# Fitting a Helical Minibinder to a Roadblock/LAMTOR2 Domain

An exposed β-sheet poses a mixed chemical problem. Its aliphatic side chains favor burial, but the arginines, threonines and backbone groups beside them need polar partners if they are to give up water. The target here, a Roadblock/LAMTOR2 domain-containing protein from Candidatus Bathyarchaeota archaeon, presented such a surface to a 94-residue minibinder.

Target sequence: MGDPVEEKVKRVLKTLDLAGITIHIYVERFENAYLVLISEDGVRLGTLVCSIRLREGLTRSTTLLGWKSEIQARMLAEKISHETGLITLLSVNLDEERLQKNLQGIVETLIRCLEEVKG

Starting binder sequence: SSKEELESVERLVDFMYALAKALEVLVKKQALPVEQAKDALQFFKDFADEWQEIVDKNPEATDELKKKLAKFLKAMKEYEKAYNAYKAIAEALQ

Computed backbone of the complex, before any changes:
């Protein structure tokens, strides 16, 4: 009988009320990856991107589904993978104008989420 | 280091295989814009090239890892085939 490996999947959900909209930021840490959801009006999937660090100083991403806010989604995902070396799956259900307008608050909240789920 | 490079391939190659197989389905159904399908192909190629070089340079690479990389490379070739068919359709509709 082998003892189970004690691996914890950590997750956090934070809510931002910014300029009359509610933005949800969900982060879940897996052994090899982060799952990040950024959405308005609930925890919903939108544009989905994947990012992986190819080597030190070089991170690549690609869009799996959707088109709205693609550039910002890829930028955020690449930053996470660049710093952590983990796969990042990141979904944004928030249009580009709202994402850009609230980007500082979203990034600040995302950083706190990542610190909370960091193993 | 060579150990860290091989570990990176080992941690990611099965995921990349699964991703290539999943995106092939979407491309065959034309459920992904052709420009995004092209971007995904380049994404796969970048990793394939880097990982093949890492494996070729490191005699410590296991046979199991080499088989997994070969499996991903085959999936990437099948994806490219699906993308080329989709690209041809998209060009004909312009």
């Amino acid at each position: 009988m082998g003892d189970p490996v004690e691996e914890k999947v950590k997750r956090v959900l934070k809510t931002l009320d910014l300029a009359g909209i509610t933005i949800h930021i969900y982060v879940e840490r897996f052994e090899n990856a982060y799952l990040v959801l950024i959405s308005e009006d609930g925890v919903r999937l939108g544009t989905l991107v994947c990012s992986i660090r190819l080597r030190e100083g070089l991170t690549r991403s690609t869009t799996l589904l959707g088109w709205k806010s693609e550039i910002q989604a890829r930028m955020l995902a690449e930053k996470i993978s660049h710093e952590t070396g983990l796969i990042t799956l990141l979904s944004v259900n928030l249009d580009e104008e709202r994402l850009q307008k609230n980007l500082q608050g979203i990034v600040e909240t995302l950083i706190r989420c990542l610190e909370e789920v960091k193993g | 280091s060579s150990k860290e490079e091989l570990e990176s391939v080992e941690r990611l190659v099965d995921f990349m295989y699964a991703l290539a197989k999943a995106l092939e389905v979407l491309v065959k159904k034309q459920a992904l814009p052709v420009e995004q399908a092209k971007d995904a192909l380049q994404f796969f190629k970048d990793f394939a090239d880097e990982w093949q070089e890492i494996v070729d340079k490191n005699p410590e690479a296991t046979d199991e890892l080499k088989k997994k990389l070969a499996k991903f490379l085959k999936a990437m070739k099948e994806y490219e085939k699906a993308y080329n068919a989709y690209k041809a359709i998209a060009e004909a509709l312009q």

In the starting complex, binder helix 1 laid L12, F15 and L19 across target C50, I52, L64 and I87. Helix 2 added F43 and F47, while its acidic D39, D46 and E50 paired with target R74, R60 and R55, respectively. All structures and effects described here are model predictions, untested by experiment. Each mutant carried edits to the best binder so far, called the baseline.

## Mutant 1: D46E

With D46E, the binder was expected to bind about as tightly as before. The aspartate on helix 2 formed a salt bridge with target R60. Glutamate, one methylene longer, kept that bridge and also rested against the arginine, apparently adding little once the charges were paired. The baseline was unchanged.

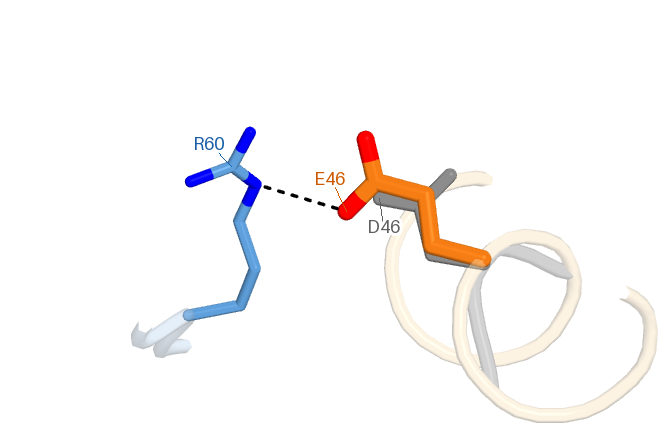
Binder edit D46E beside target R60, with the old side chain gray, the new one orange and the target blue. In every panel, a dashed line is a polar contact in that particular model; the text counts only contacts that most of the models share.

## Mutant 2: D39N+A40Q

Carrying D39N+A40Q, the binder was predicted to bind more readily. On helix 2, neutral N39 gave up a hydrogen bond to target T62 and a salt bridge with target R74. Meanwhile, the backbone hydrogen bond between binder A40 and target T62 gave way to a glutamine that packed against T62 and hydrogen-bonded to the target backbone at T63. Its longer reach plausibly outweighed the loss next door. Both edits entered the baseline.

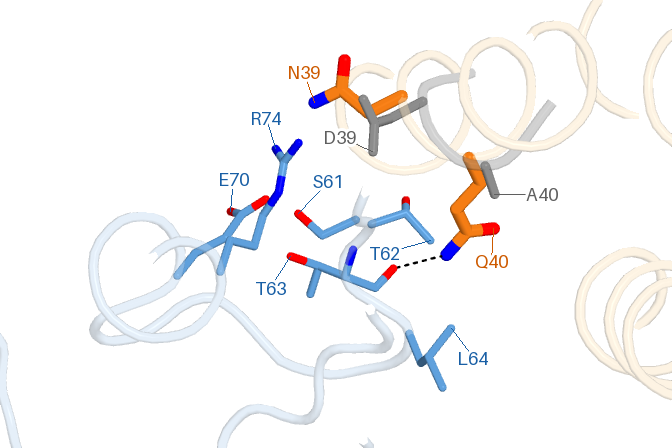
D39N+A40Q near target T62, T63 and R74.

## Mutant 3: F43T+E50W

For predicted binding, F43T+E50W was severely detrimental. Binder F43 had covered target I52, R60, S61 and T62, while binder E50 lay against target L54 and paired with R55. The mutant could not be placed reliably. A smaller side chain at the center, a bulky indole in place of an acid, or both may have been responsible. Neither edit was kept.

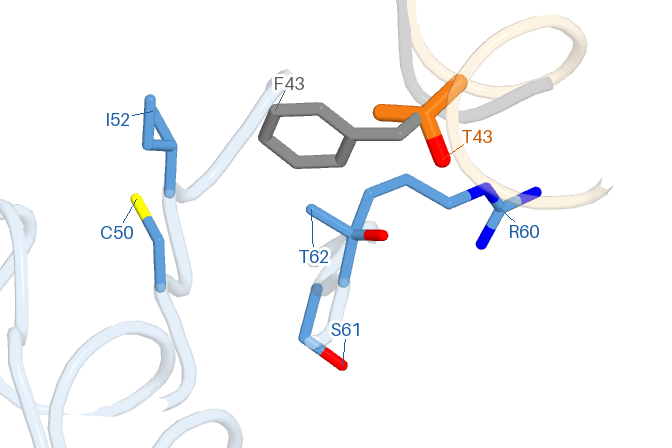
F43T overlaid on the baseline pose, near target I52, R60, S61 and T62.

## Mutant 4: L19F+E50F

Under L19F+E50F, computed affinity fell sharply, and the pair was discarded. L19 on binder helix 1 had met target L64, and E50 on helix 2 had engaged target L54 and R55. No dependable bound arrangement emerged, so crowding by the rigid rings and loss of the ion pair remained only possible explanations.

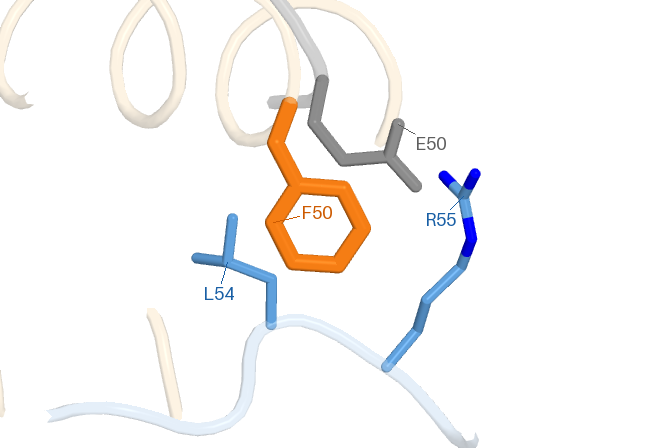
E50F beside target L54 and R55.

## Mutant 5: Q36N

When Q36N was tried, modelled binding held steady. The glutamine on helix 2 had packed against target T63 and hydrogen-bonded to the target backbone at G66. The shorter asparagine only grazed G66, suggesting that those particular contacts were dispensable. The baseline retained Q36.

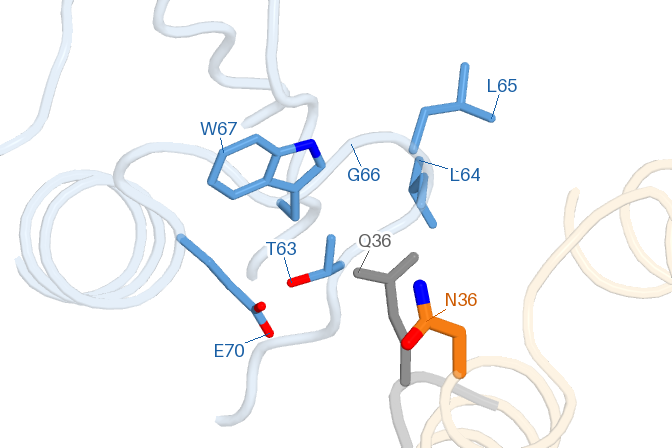
Q36N near target T63, L64, L65 and G66.

## Mutant 6: N39D

With N39D, the binder was expected to bind much more tightly. The restored aspartate recovered its hydrogen bond to target T62 and salt bridge with target R74, although binder L23 lost contact with target L64. Between two side chains of nearly identical shape, the charged one apparently suited the nearby arginine better.

This mutant became the baseline. Because it differed from the start only by A40Q, it also showed that the glutamine was favorable by itself.

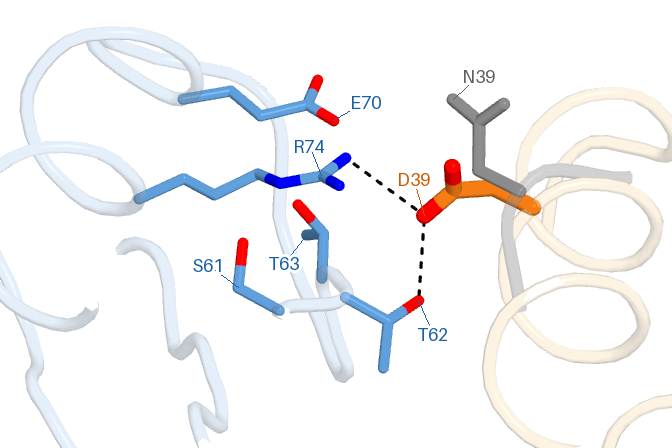
N39D near target T62 and R74.

## Mutant 7: F43Q+F47W

Bearing F43Q+F47W, the binder was predicted to bind far less readily. The two phenylalanines, a turn apart on helix 2, had shared target I52 and R60, with binder F47 also reaching target R53 and L54. Making one polar and enlarging the other probably disrupted this packing, but no trustworthy complex was obtained. The baseline stood.

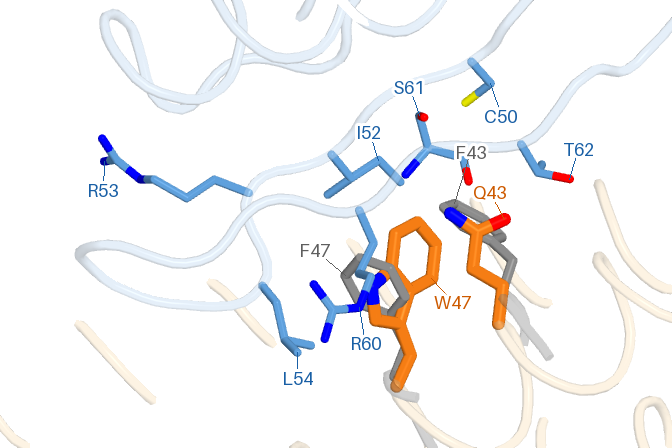
F43Q+F47W overlaid on the baseline pose, near target I52, L54, R60 and T62.

## Mutant 8: M16F+E50V

M16F+E50V was strongly detrimental to computed binding and was not retained. On helix 1, phenylalanine touched target I52 as methionine had. On helix 2, valine kept contact with target L54 but could not form the salt bridge with R55. Elsewhere, binder F15 lost target I52 and I87, and binder F43 lost target I52. The new ring may have displaced its neighbors, although this mutant did not separate the two edits.

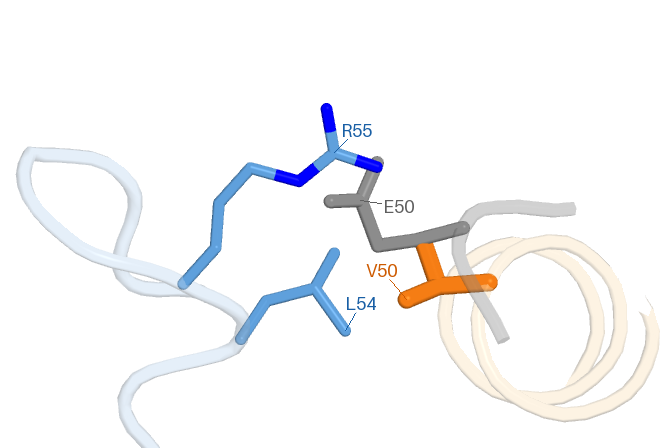
E50V beside target L54 and R55.

## Mutant 9: Q36Y

Under Q36Y, predicted affinity went down steeply. The glutamine had lain by target T63 and the backbone of G66, whereas the tyrosine mutant had no reliable placement. Since the smaller asparagine had been tolerated, excess bulk was a likelier cause than a missing hydrogen bond. The binder kept Q36.

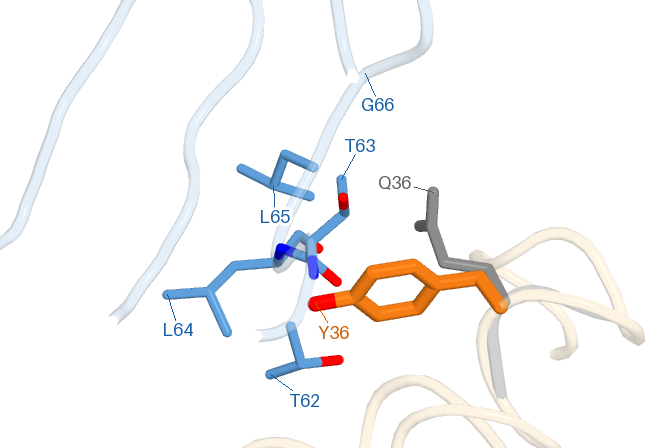
Q36Y overlaid on the baseline pose, along target T62 to G66.

## Mutant 10: F15D+L19K

When F15D+L19K was tried, modelled binding dropped heavily. Binder F15 had covered target C50, I52 and I87, and binder L19 had covered target L64. The model found no convincing position for the mutant. Burying charges against this nonpolar patch would presumably strip them of water without supplying a partner. Both edits were set aside.

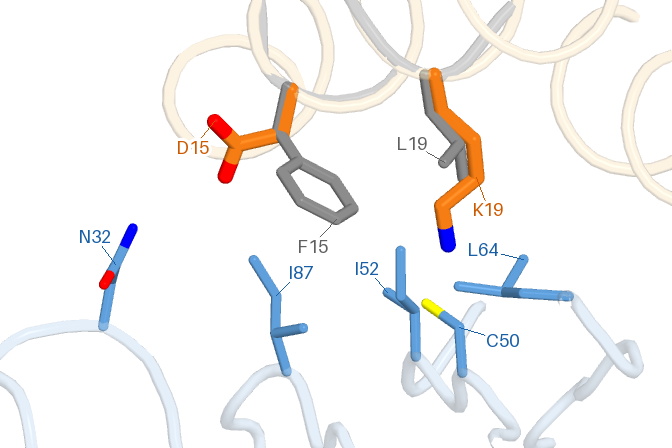
F15D+L19K overlaid on the baseline pose, near target C50, I52, L64 and I87.

## Mutant 11: L12D+E50V

With L12D+E50V, the binder was expected to bind more tightly, and the pair joined the baseline. On helix 1, aspartate kept the leucine's contact with target I87 but not with I52. Valine again touched target L54 and gave up the salt bridge. This time, however, binder E53 took over the pairing with target R55, and binder R11 came to rest on target N32.

These new contacts may explain the gain, though neither edit could be credited alone. The presence of E50V here also made M16F the likelier culprit in mutant 8.

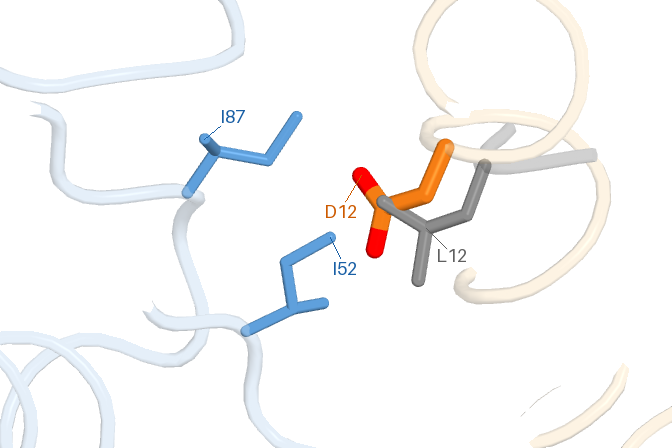
L12D beside target I52 and I87.

## Mutant 12: D12N+Q40E

Given D12N+Q40E, the binder was predicted to bind much less readily. Binder N12 touched target I52 instead of I87, and its neighbor R11 lost both target N32 and a hydrogen bond to the target backbone at G85. Binder E40 stayed against target T62 but lost the backbone bond to T63, perhaps because a carboxylate cannot donate a hydrogen bond as an amide can. Either edit could have contributed, and neither was adopted.

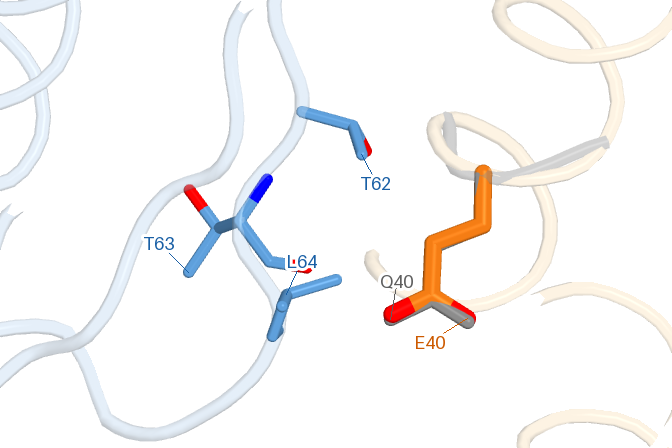
Q40E near target T62, T63 and L64.

## Mutant 13: F47I

For predicted binding, F47I was beneficial. Isoleucine on helix 2 gave up the ring's contacts with target R53 and R60 but kept the aliphatic I52 and L54. Binder F15 exchanged target C50 and I52 for L89, binder M16 gained target I87, and binder V50 reached target R55. The smaller side chain may have let both helices settle more favorably on the sheet. The edit was carried forward.

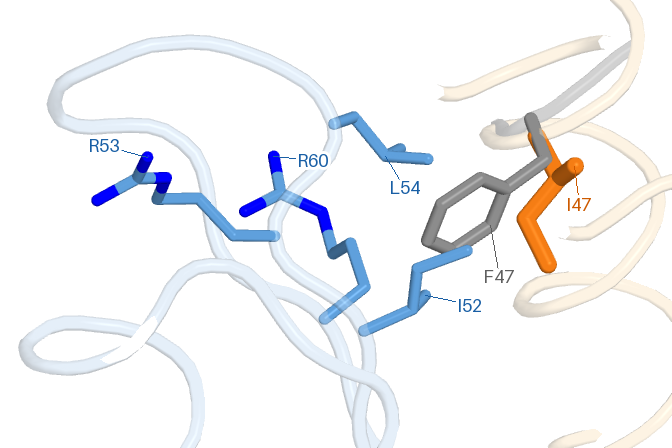
F47I near target I52, R53, L54 and R60.

## Mutant 14: L26V

Under L26V, computed affinity held steady. The leucine on helix 1 had only brushed target L65, and the shorter valine made no lasting contact with the target. Little seemed to be at stake at this peripheral position, and the baseline kept L26.

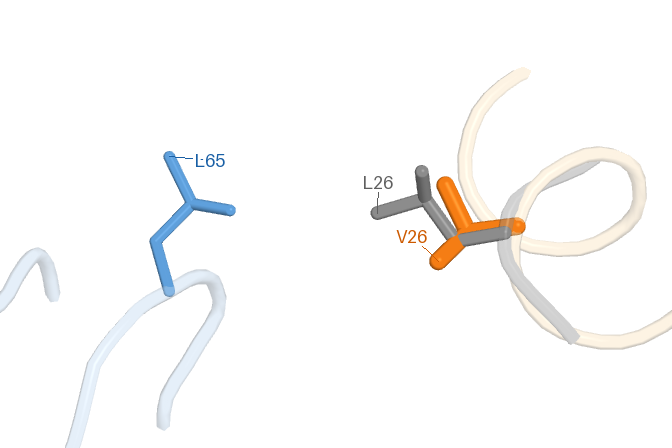
L26V near target L65.

## Mutant 15: R11E+E53K

When R11E+E53K was tried, modelled binding dropped. R11 on binder helix 1 had packed against target N32 and L86 and bonded to the backbone of G85, whereas glutamate made only a backbone hydrogen bond with N32. On helix 2, lysine lost the salt bridge with target R55 and found no stable partner. Binder Q36 also lost a backbone bond to target L64, and binder V50 parted from target R55. Both charge reversals plausibly contributed, and both were rejected.

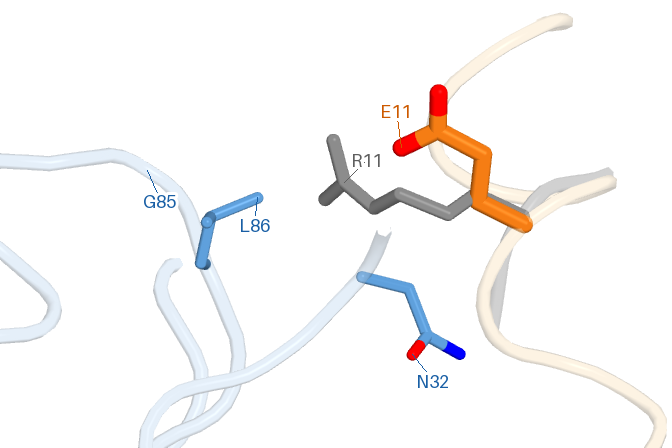
R11E near target N32, G85 and L86.

## Mutant 16: W51Y+E53D

With W51Y+E53D, the binder was expected to bind about as tightly as the baseline, which stayed in place. Either aromatic residue at position 51 of helix 2 merely skimmed target I52 and L54, and aspartate preserved the salt bridge with target R55. The relevant chemistry appeared to be conserved.

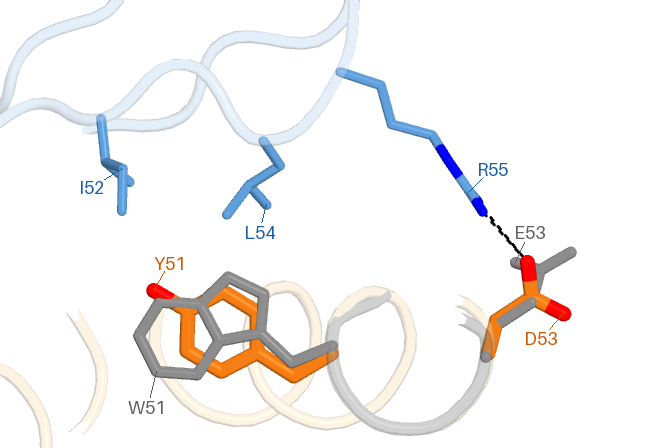
W51Y+E53D near target I52, L54 and R55.

## Mutant 17: F43E

Carrying F43E, the binder was predicted to bind far less readily. Glutamate formed salt bridges with target R60 and R74 and still touched S61 and T62, but it no longer covered I52. Smaller contacts shifted too, with binder M16 leaving target I87 and binder W51 gaining target I52. New ion pairs apparently could not repay the loss of a large nonpolar surface at the center of the interface. The binder kept F43.

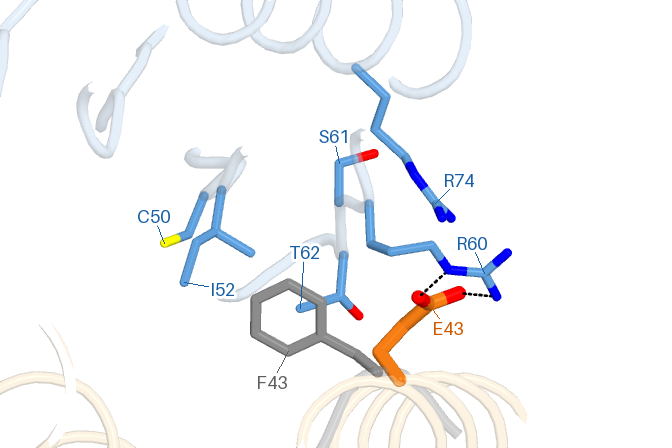
F43E near target I52, R60, T62 and R74.

## Mutant 18: D12V+D39L

D12V+D39L was detrimental to computed binding and was not kept. Binder D12, which in this baseline touched target I52 and I87, became a valine touching only I87. Binder R11 lost target G85 and L86 while gaining a backbone hydrogen bond with N32. On helix 2, leucine forfeited the polar bonds to target T62 and R74. The cost could have arisen at either site.

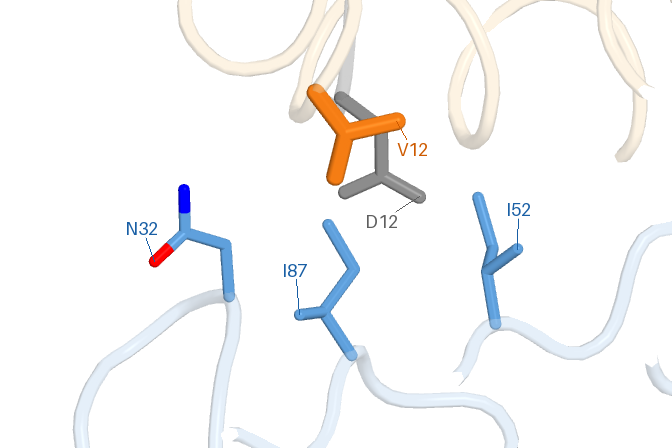
D12V near target N32, I52 and I87.

## Mutant 19: D39P

When D39P was tried, modelled binding stayed about level. Proline, which usually strains a helix, lost the salt bridge with target R74 and scarcely reached target T62. Binder Q36 moved its hydrogen bonding from the target backbone at T63 and L64 to G66, while binder Q40 left target T62 and gained a backbone bond to L64. This rearrangement may have compensated, but the contacts did not fully explain why proline was tolerated when asparagine was costly. The baseline retained D39.

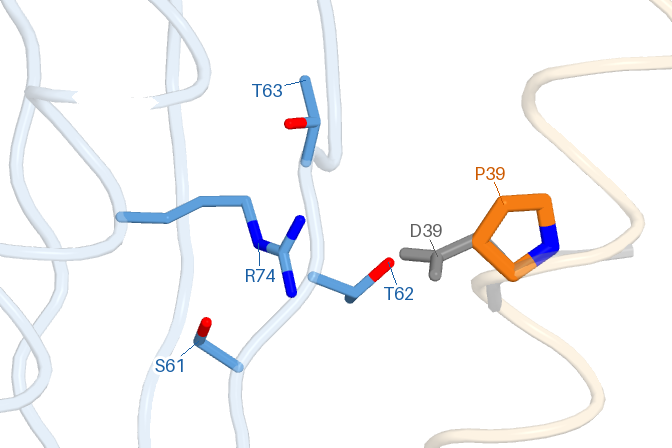
D39P near target S61, T62, T63 and R74.

## The final design

The best design overall was mutant 13, which differed from the start by L12D+A40Q+F47I+E50V and was predicted to bind far better.

Final binder sequence: SSKEELESVERDVDFMYALAKALEVLVKKQALPVEQAKDQLQFFKDIADVWQEIVDKNPEATDELKKKLAKFLKAMKEYEKAYNAYKAIAEALQ

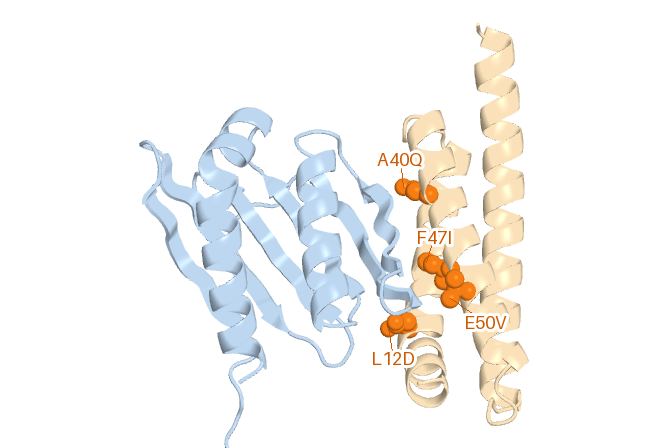
The final complex, with the target pale blue, the binder pale orange and side chains that differ from the start as orange spheres.

## What the target wants from a binder

The predictions favored a nonpolar core, with binder F15, M16 and L19 covering target I52, L64, I87 and L89. Binder position 43 did best with its aromatic ring across target I52 and R60 to T62, while at position 47 isoleucine suited target I52 and L54 better than phenylalanine.

Around this core, they favored a glutamine at binder position 40 to bond with the target backbone, an amide at 36, and acids of either length at 46 and 53, facing target R60 and R55. Binder R11 served the target loop at G85 and L86, and binder D12 and V50 were favored as a pair. At binder position 39, aspartate was much preferred to asparagine, although the proline result suggested that its salt bridge was replaceable.

The predictions argued against a charge at binder position 43, even one that formed salt bridges, and against a bulky ring at 36. On the weaker evidence of paired edits, they also disfavored charges at 15 and 19, aromatic rings at 16, 19 and 50, an acid at 40, and charge reversals at 11 and 53.